# Fitting a nanobody to a Flavobacterium PKD domain

The surface this nanobody covers has two neighboring parts. One is a stretch near the target's N-terminus, where polar side chains flank a phenylalanine and a leucine. The other is a loop running into a strand, which offers both nonpolar side chains and backbone groups for hydrogen bonding. The target is a PKD domain-containing protein from Flavobacterium, possibly just one domain of it.

Target sequence: MHNSTDTNFPKLMNYSVEYSGTGTLAEVKWNFGDGTTGAGTVVTHMYTAAGTYEAKADVTIKKEGSECTSTLKRTVTVD

Starting nanobody: DVQLQASGGGSVQAGGSLRLSCVASQNILDFNSMGWYRQVPGSQRERVALILDGKAYSAGSVEGRFTISRDNAKNSIYLQMNNLKPEDSAVYYCRAILGREYWGQGTQVTVSS

Every structure and outcome here is computed, and none is measured. Numbering is sequential along each chain and follows no antibody scheme.

At the start, the binder's framework Arg47 forms a salt bridge with target Asp6, and CDR2 lies over target Phe9 and Met46. CDR1 meets target Thr44, while CDR3 runs alongside target Thr41 and Val42. Each variant changes the binder and is compared with the current lead, the best design so far. Its substitutions are carried forward only if it takes the lead.

## The target strand and the Phe9 patch

Variant Asn32→Tyr + Tyr57→Ile is predicted to be strongly affinity-lowering. In the lead, Asn32 hydrogen-bonds to the backbone of target Thr44, and Tyr57 rests against target Phe9 and Met46. The variant yields no reliable bound structure, so we cannot see which contact suffers.

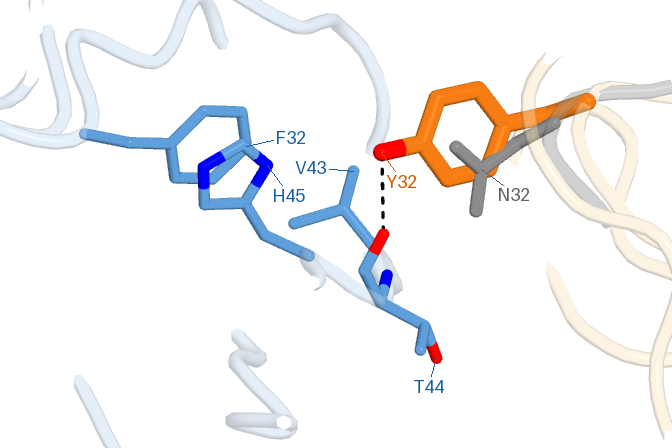
Asn32→Tyr near target Val43, Thr44 and His45, with the old side chain in gray, the new one in orange and target residues in blue. In every panel, a dashed line is a polar contact in that particular model; the text counts only contacts that most of the models share.

Introduce Tyr57→Asp + Ser58→Asn + Ile97→Val and what you get is a steep decline in predicted binding, with no dependable pose. Aspartate replaces the ring beside target Phe9 and Met46 with a charge, and valine shortens the side chain covering target Val42. Either could cost nonpolar contact, whereas Ser58 only grazes target Phe9.

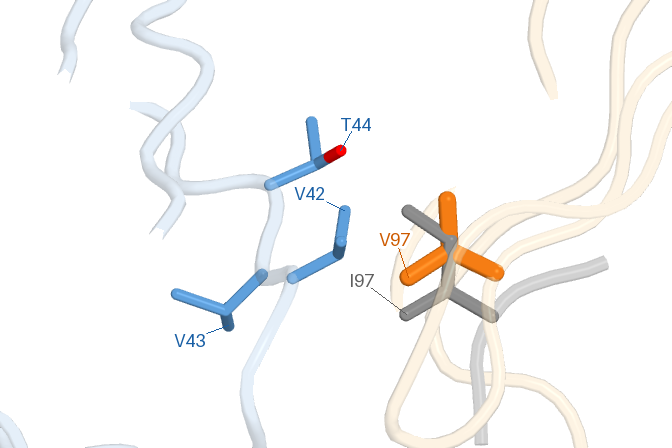
Ile97→Val beside target Val42, Val43 and Thr44.

Asn32→Tyr + Arg100→Tyr is a loss for predicted binding. Tyr32 keeps the hydrogen bond to the target's Thr44 backbone and leans on Val43 and Thr44. Tyr100 settles against target Thr41, which the arginine hardly reached. These added contacts do not explain the loss. Since Tyr32 permits a pose here, however, suspicion for the first variant shifts toward Tyr57→Ile.

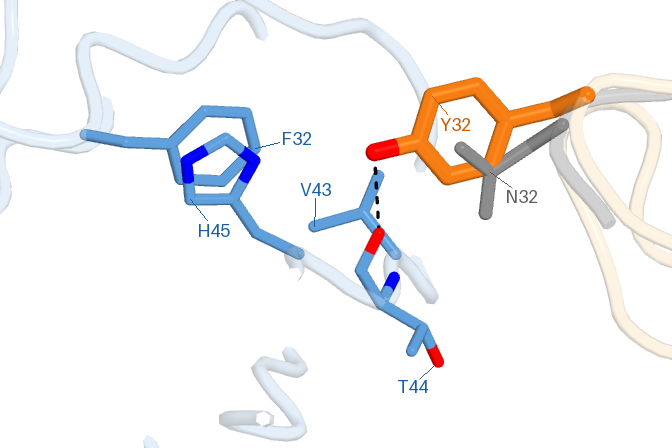
Asn32→Tyr alongside target Val43, Thr44 and His45.

What is modeled next is Tyr57→Arg + Ile97→Phe, and it appears to impair binding severely. The complex cannot be placed with confidence. Plausibly, a charged chain is a poor replacement for the ring on target Phe9, or a rigid ring fits target Val42 less well than isoleucine does.

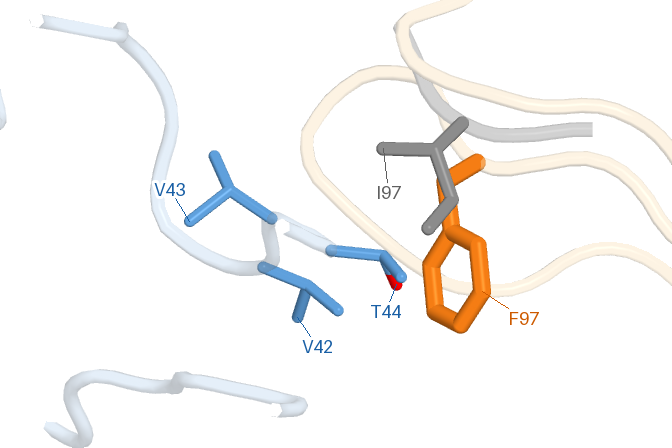
Ile97→Phe near target Val42, Val43 and Thr44.

Under Ser33→His + Gly99→Tyr, predicted binding is worse. His33 makes fuller contact with target Thr44 than serine did, but the neighboring Asn32 loses its hydrogen bond there. Gly99 pairs backbone to backbone with target Thr41 and Val42, whereas Tyr99 retains only a backbone hydrogen bond to Thr41. The added bulk seems to come at the expense of hydrogen bonding along the strand.

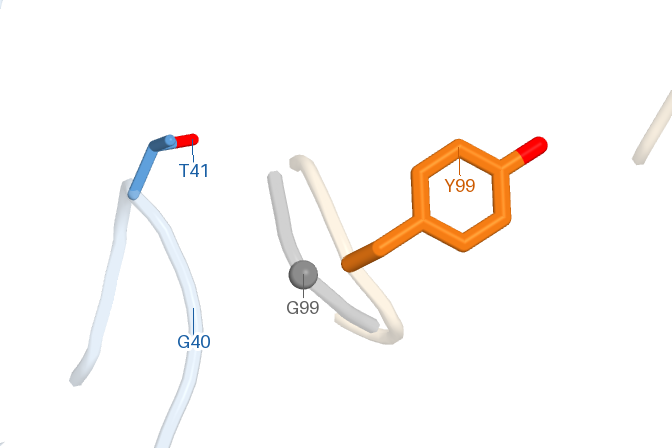
Gly99→Tyr next to target Gly40 and Thr41.

## CDR2 and CDR3 along Val42 to Met46

Variant Leu52→Phe + Ile97→Trp is annotated in the predictions as sharply affinity-lowering. Leu52 lies across target Thr44, His45 and Met46, and Ile97 covers target Val42. Large aromatics may crowd the strand at both places, but there is no trustworthy pose in which to check.

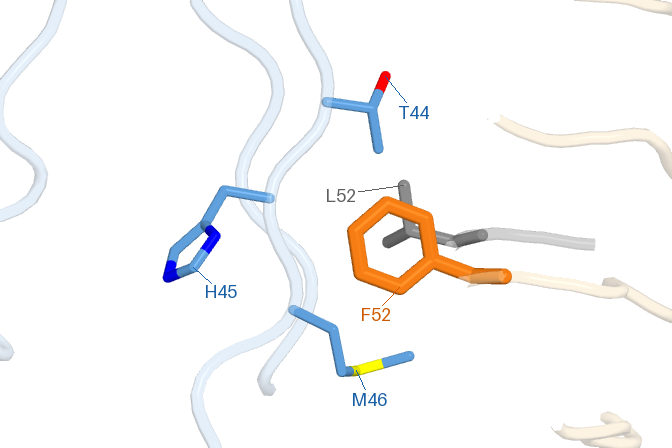
Leu52→Phe beside target Thr44, His45 and Met46.

Introduce Leu52→Ser + Ile97→Met + Glu101→Ile and the prediction is a large decline in binding, again without a settled complex. Serine may be too short to span target Thr44 to Met46, and methionine gives up isoleucine's branched shape at target Val42. Glu101 only brushes that valine, and the effect of replacing it cannot be separated out.

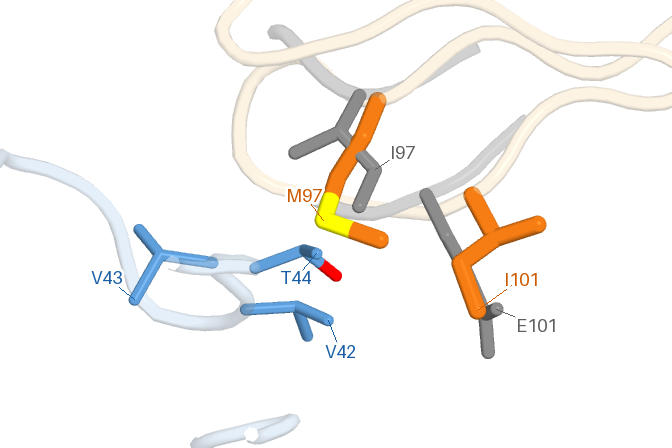
Ile97→Met and Glu101→Ile near target Val42, Val43 and Thr44.

Ser33→Val + Ala59→Val is a major loss for computed binding. Ser33 sits at the margin of target Thr44, while Ala59 nestles against target Asn8 and Phe9. Valine branches close to the backbone, which might be awkward at either site, though no credible pose emerges to show it.

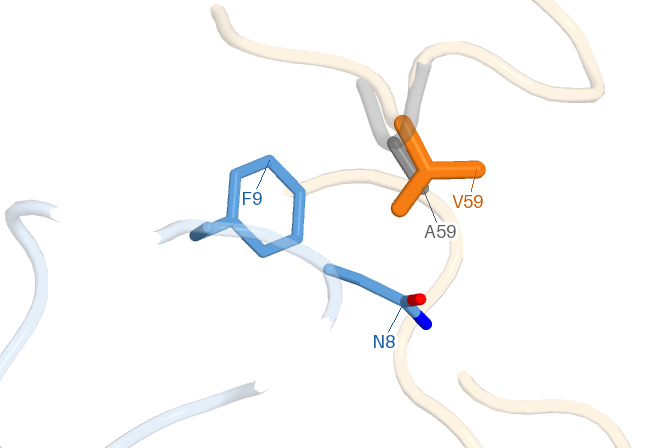
Ala59→Val next to target Asn8 and Phe9.

Here the model carries Leu52→Ile + Glu101→Ile, which appears to enhance binding. Ile101 now makes real contact with target Val42, and a hydrocarbon is a more natural neighbor for valine than a carboxylate is. Ile52 keeps target Thr44 and His45 but lets go of Met46. Elsewhere, Asn32 gains contact with target Val43 and Arg47 slips off target Leu12. Better coverage of Val42 is a plausible cause, although neither substitution is tested alone. This variant becomes the current lead.

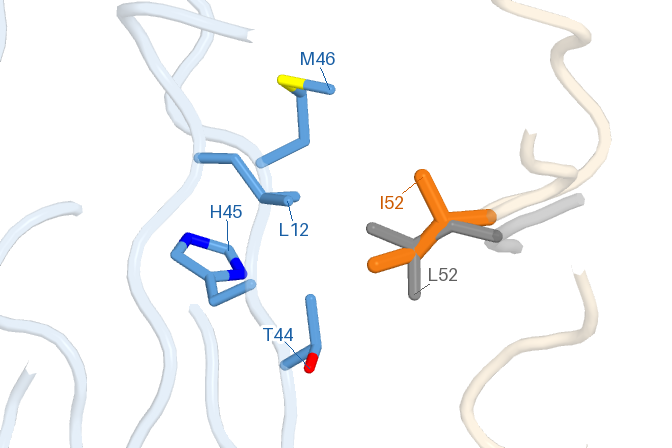
Leu52→Ile among target Leu12, Thr44, His45 and Met46.

## The rim around Phe9 and Val42

Under Ser58→Asp + Ile101→Val, computed binding is much worse. Val101 still touches target Val42, and Asp58 is as peripheral to target Phe9 as serine was. Ile52 loses target His45, while Arg47 regains target Leu12. Such small shifts do not account for so large a drop.

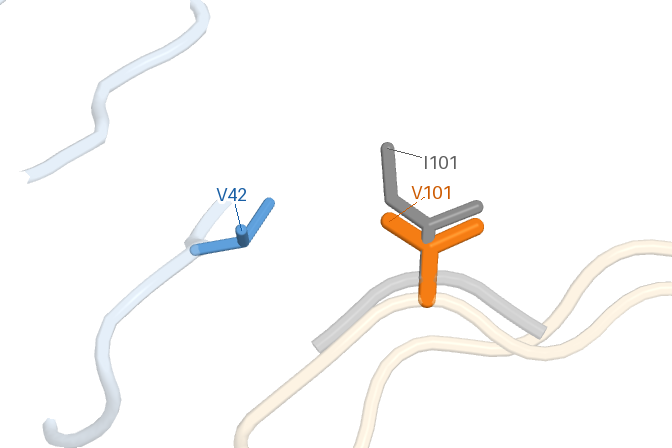
Ile101→Val beside target Val42.

Variant Ser58→Arg + Arg100→Asn is predicted to be affinity-lowering. Asn100 adds a hydrogen bond to target Thr41, and Arg58 stays at the edge of target Phe9. However, Leu50 loses both target Phe9 and Leu12, and Arg47 gives up its backbone hydrogen bond to target Asn8 while recovering Leu12. Loosening this patch probably outweighs the new bond.

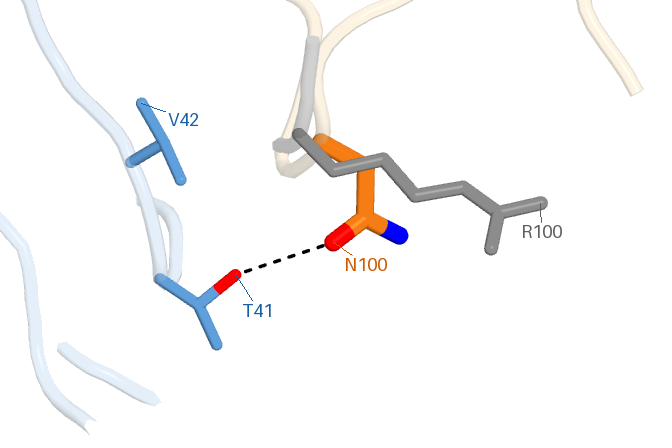
Arg100→Asn near target Thr41 and Val42.

Introduce Tyr57→Asp + Ser58→Pro + Ile97→Leu and predicted binding falls steeply, leaving no reliable pose. The ring over target Phe9 and Met46 again gives way to a charge, and proline constrains the adjacent backbone. With those changes present, we cannot tell whether leucine could serve at target Val42.

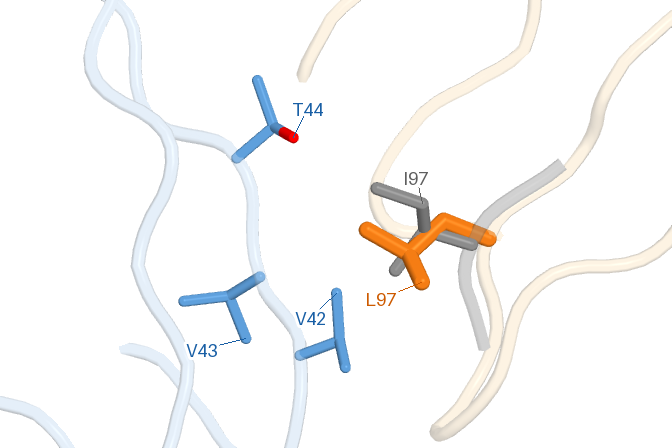
Ile97→Leu beside target Val42, Val43 and Thr44.

Ile52→Tyr + Ile97→Phe + Arg100→Phe is a heavy loss for modeled binding. Three rings replace side chains that face target Thr44 and His45 or lie on or near Val42. No convincing complex forms, which would fit the earlier suggestion of crowding along the strand.

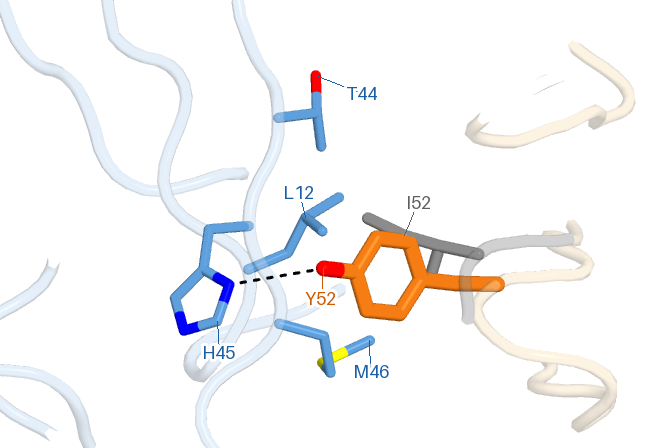
Ile52→Tyr near target Leu12, Thr44, His45 and Met46.

The model now takes Ser33→Arg + Ala59→Glu, and it appears to impair binding greatly. Small residues beside target Thr44 and Phe9 become long, charged ones. Those charges may lack suitable partners, but the pose is too uncertain to say.

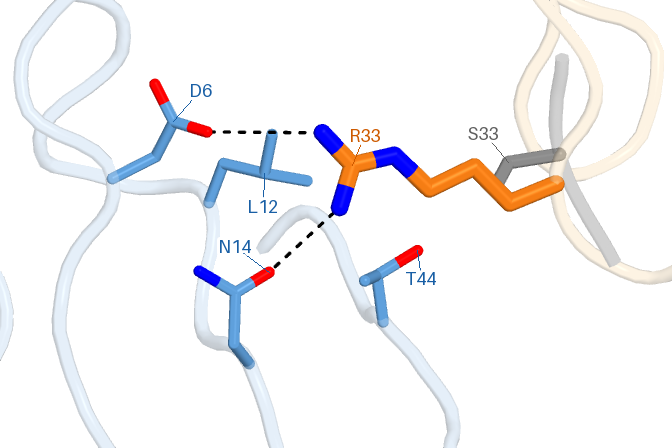
Ser33→Arg with target Asp6, Leu12, Asn14 and Thr44.

## The Gly40 loop and the strand backbone

Under Arg95→Asn + Gly99→Leu + Arg100→Asn, predicted binding is better. Leu99 preserves glycine's backbone pairing with target Thr41 and Val42 and adds side-chain contact with target Ala39 and Gly40. Unlike Tyr99, it extends the interface while keeping the pairing, which may explain the gain. Asn95 has no lasting target contact, Asn100 only skims target Thr41 and Val42, and Arg47 returns to target Leu12. Removing the two arginines could also contribute. All three substitutions enter the current lead.

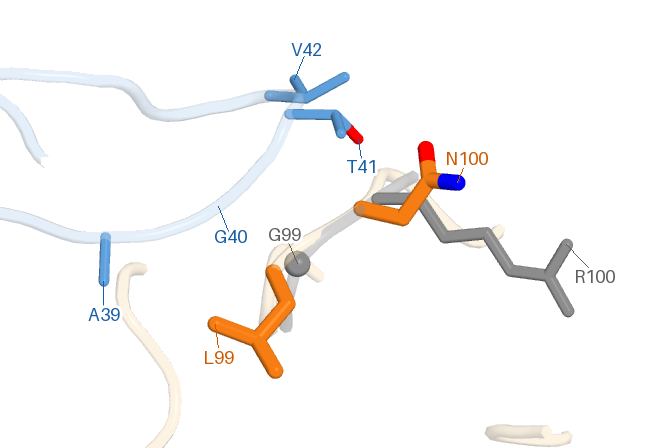
Gly99→Leu and Arg100→Asn along target Ala39, Gly40, Thr41 and Val42.

Variant Ile52→Gln + Leu98→Phe is computed to be affinity-enhancing. In the current lead, Ile52 lies against target Thr44, His45 and, once again, Met46. Gln52 instead hydrogen-bonds to the backbone of Thr44 and Met46. An amide can both donate and accept hydrogen bonds, which suits exposed strand backbone. Ile97 also gains contact with target Thr44. Residue 98 has no persistent target contact before or after, so Gln52 is the likelier contributor, though an indirect effect of Phe98 is possible. Both are carried forward.

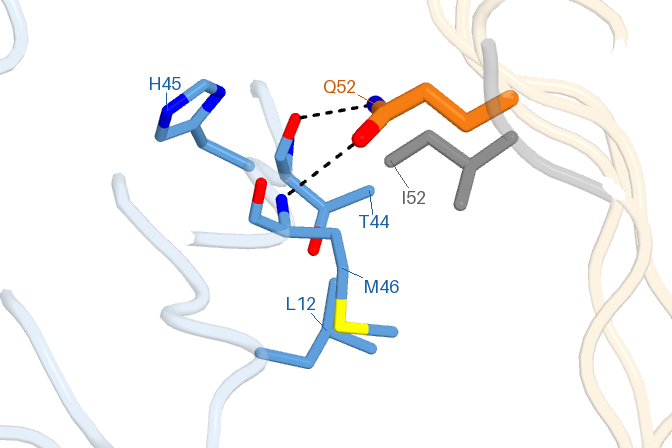
Ile52→Gln near target Leu12, Thr44, His45 and Met46.

## CDR2 and CDR1 from Phe9 to Thr44

Introduce Leu50→Ser + Ala59→Lys and the model gives a large decline in binding. Ser50 abandons leucine's contacts with target Phe9 and Leu12, while Lys59 still touches target Asn8 and Phe9. Gln52 shifts toward Leu12 and loses its hydrogen bonds to the target backbone. New bonds from Asn32 and Ser33 to target Thr44 do not compensate. Leu50 may therefore both cover the nonpolar patch and help position Gln52.

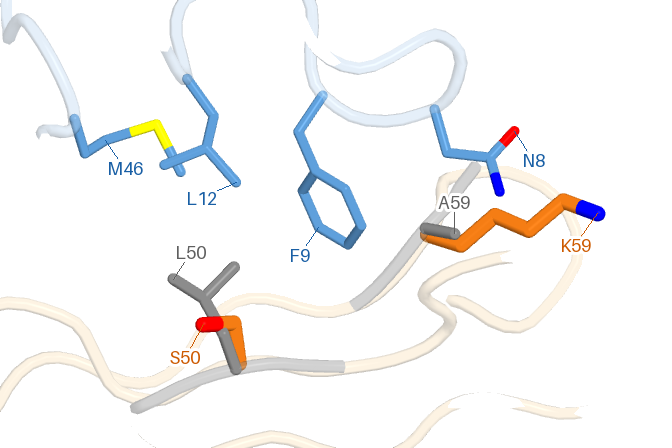
Ala59→Lys and Leu50→Ser near target Asn8, Phe9, Leu12 and Met46.

Tyr57→Arg + Ala59→Asp + Leu99→Trp is a severe loss for predicted binding, with no well-defined pose. Two charges arrive beside target Phe9, and a much larger side chain replaces the leucine on target Ala39 and Gly40. Any of these could be responsible.

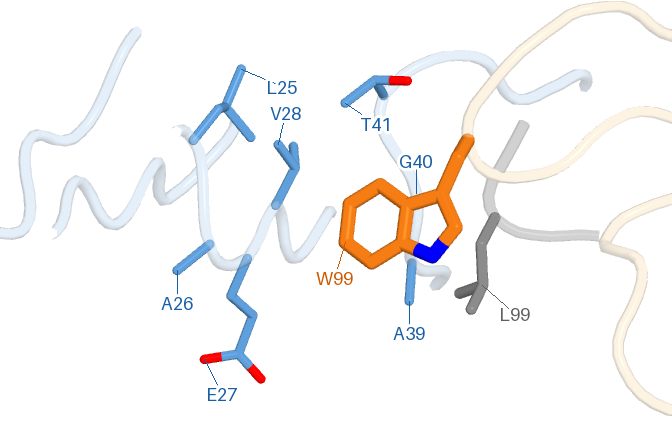
Leu99→Trp near target Ala39, Gly40 and Thr41, with target Leu25 to Val28 also drawn.

What is modeled in this case is Asn32→Gln + Ser58→Tyr, and it appears to impair binding badly. Gln32 keeps the hydrogen bond to the target's Thr44 backbone, but its longer side chain rests on Thr44 instead of Val43. Tyr58 remains marginal to target Phe9. The contacts leave the size of this loss unexplained.

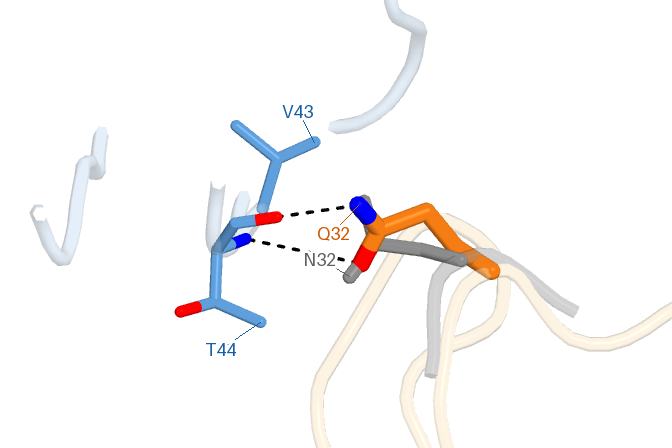
Asn32→Gln beside target Val43 and Thr44.

## The whole interface

The best design overall is the lead produced by Ile52→Gln + Leu98→Phe. Relative to the start, it carries Leu52→Gln + Arg95→Asn + Leu98→Phe + Gly99→Leu + Arg100→Asn + Glu101→Ile. It is predicted to bind far better than the start, and its interface is modeled with confidence.

Final nanobody: DVQLQASGGGSVQAGGSLRLSCVASQNILDFNSMGWYRQVPGSQRERVALIQDGKAYSAGSVEGRFTISRDNAKNSIYLQMNNLKPEDSAVYYCNAIFLNIYWGQGTQVTVSS

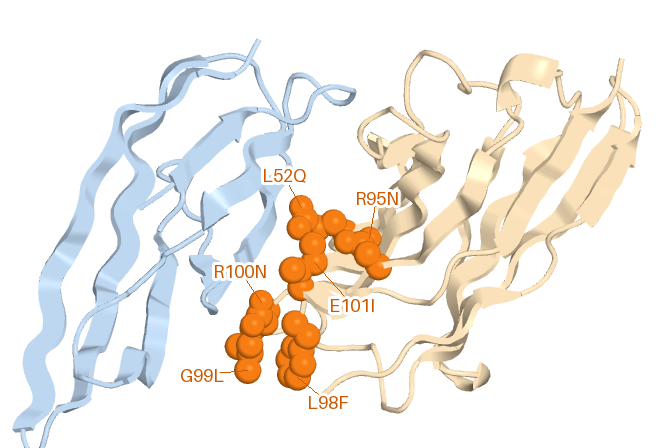
The final complex, with the target in pale blue, the binder in pale orange and side chains that differ from the start as orange spheres.

On the target's N-terminal stretch, the predictions favor nonpolar cover for Phe9 and Leu12, with polar contacts around it. The binder's Leu50, Tyr57 and Ala59 supply the cover. Framework Arg47 pairs with target Asp6 and hydrogen-bonds to Asn8 and Asn14, and Glu46 also bonds to target Asn8. Neither framework residue is varied, so their importance is inferred from contacts alone.

Along the target's loop and strand, the predictions favor amides facing the backbone and medium-sized aliphatic groups over the nonpolar surface. The binder's Asn32 and Gln52 bond to the backbone of target Thr44, with Gln52 also reaching Met46. Ile97 and Ile101 cover target Val42, and Leu99 covers target Ala39 and Gly40 while pairing with the Thr41 backbone.

The predictions disfavor aromatics at binder positions 52, 97 and 99, and serine at 50. Every variant that replaces Tyr57 or Ile97 loses a dependable pose, and every one that alters Asn32, Ser33, Ser58 or Ala59 is predicted to bind less well. Because substitutions always come in combination, these cautions do not assign blame to single residues. Overall, the models favor extra contact that leaves the Phe9 patch covered and the strand's hydrogen bonding in place.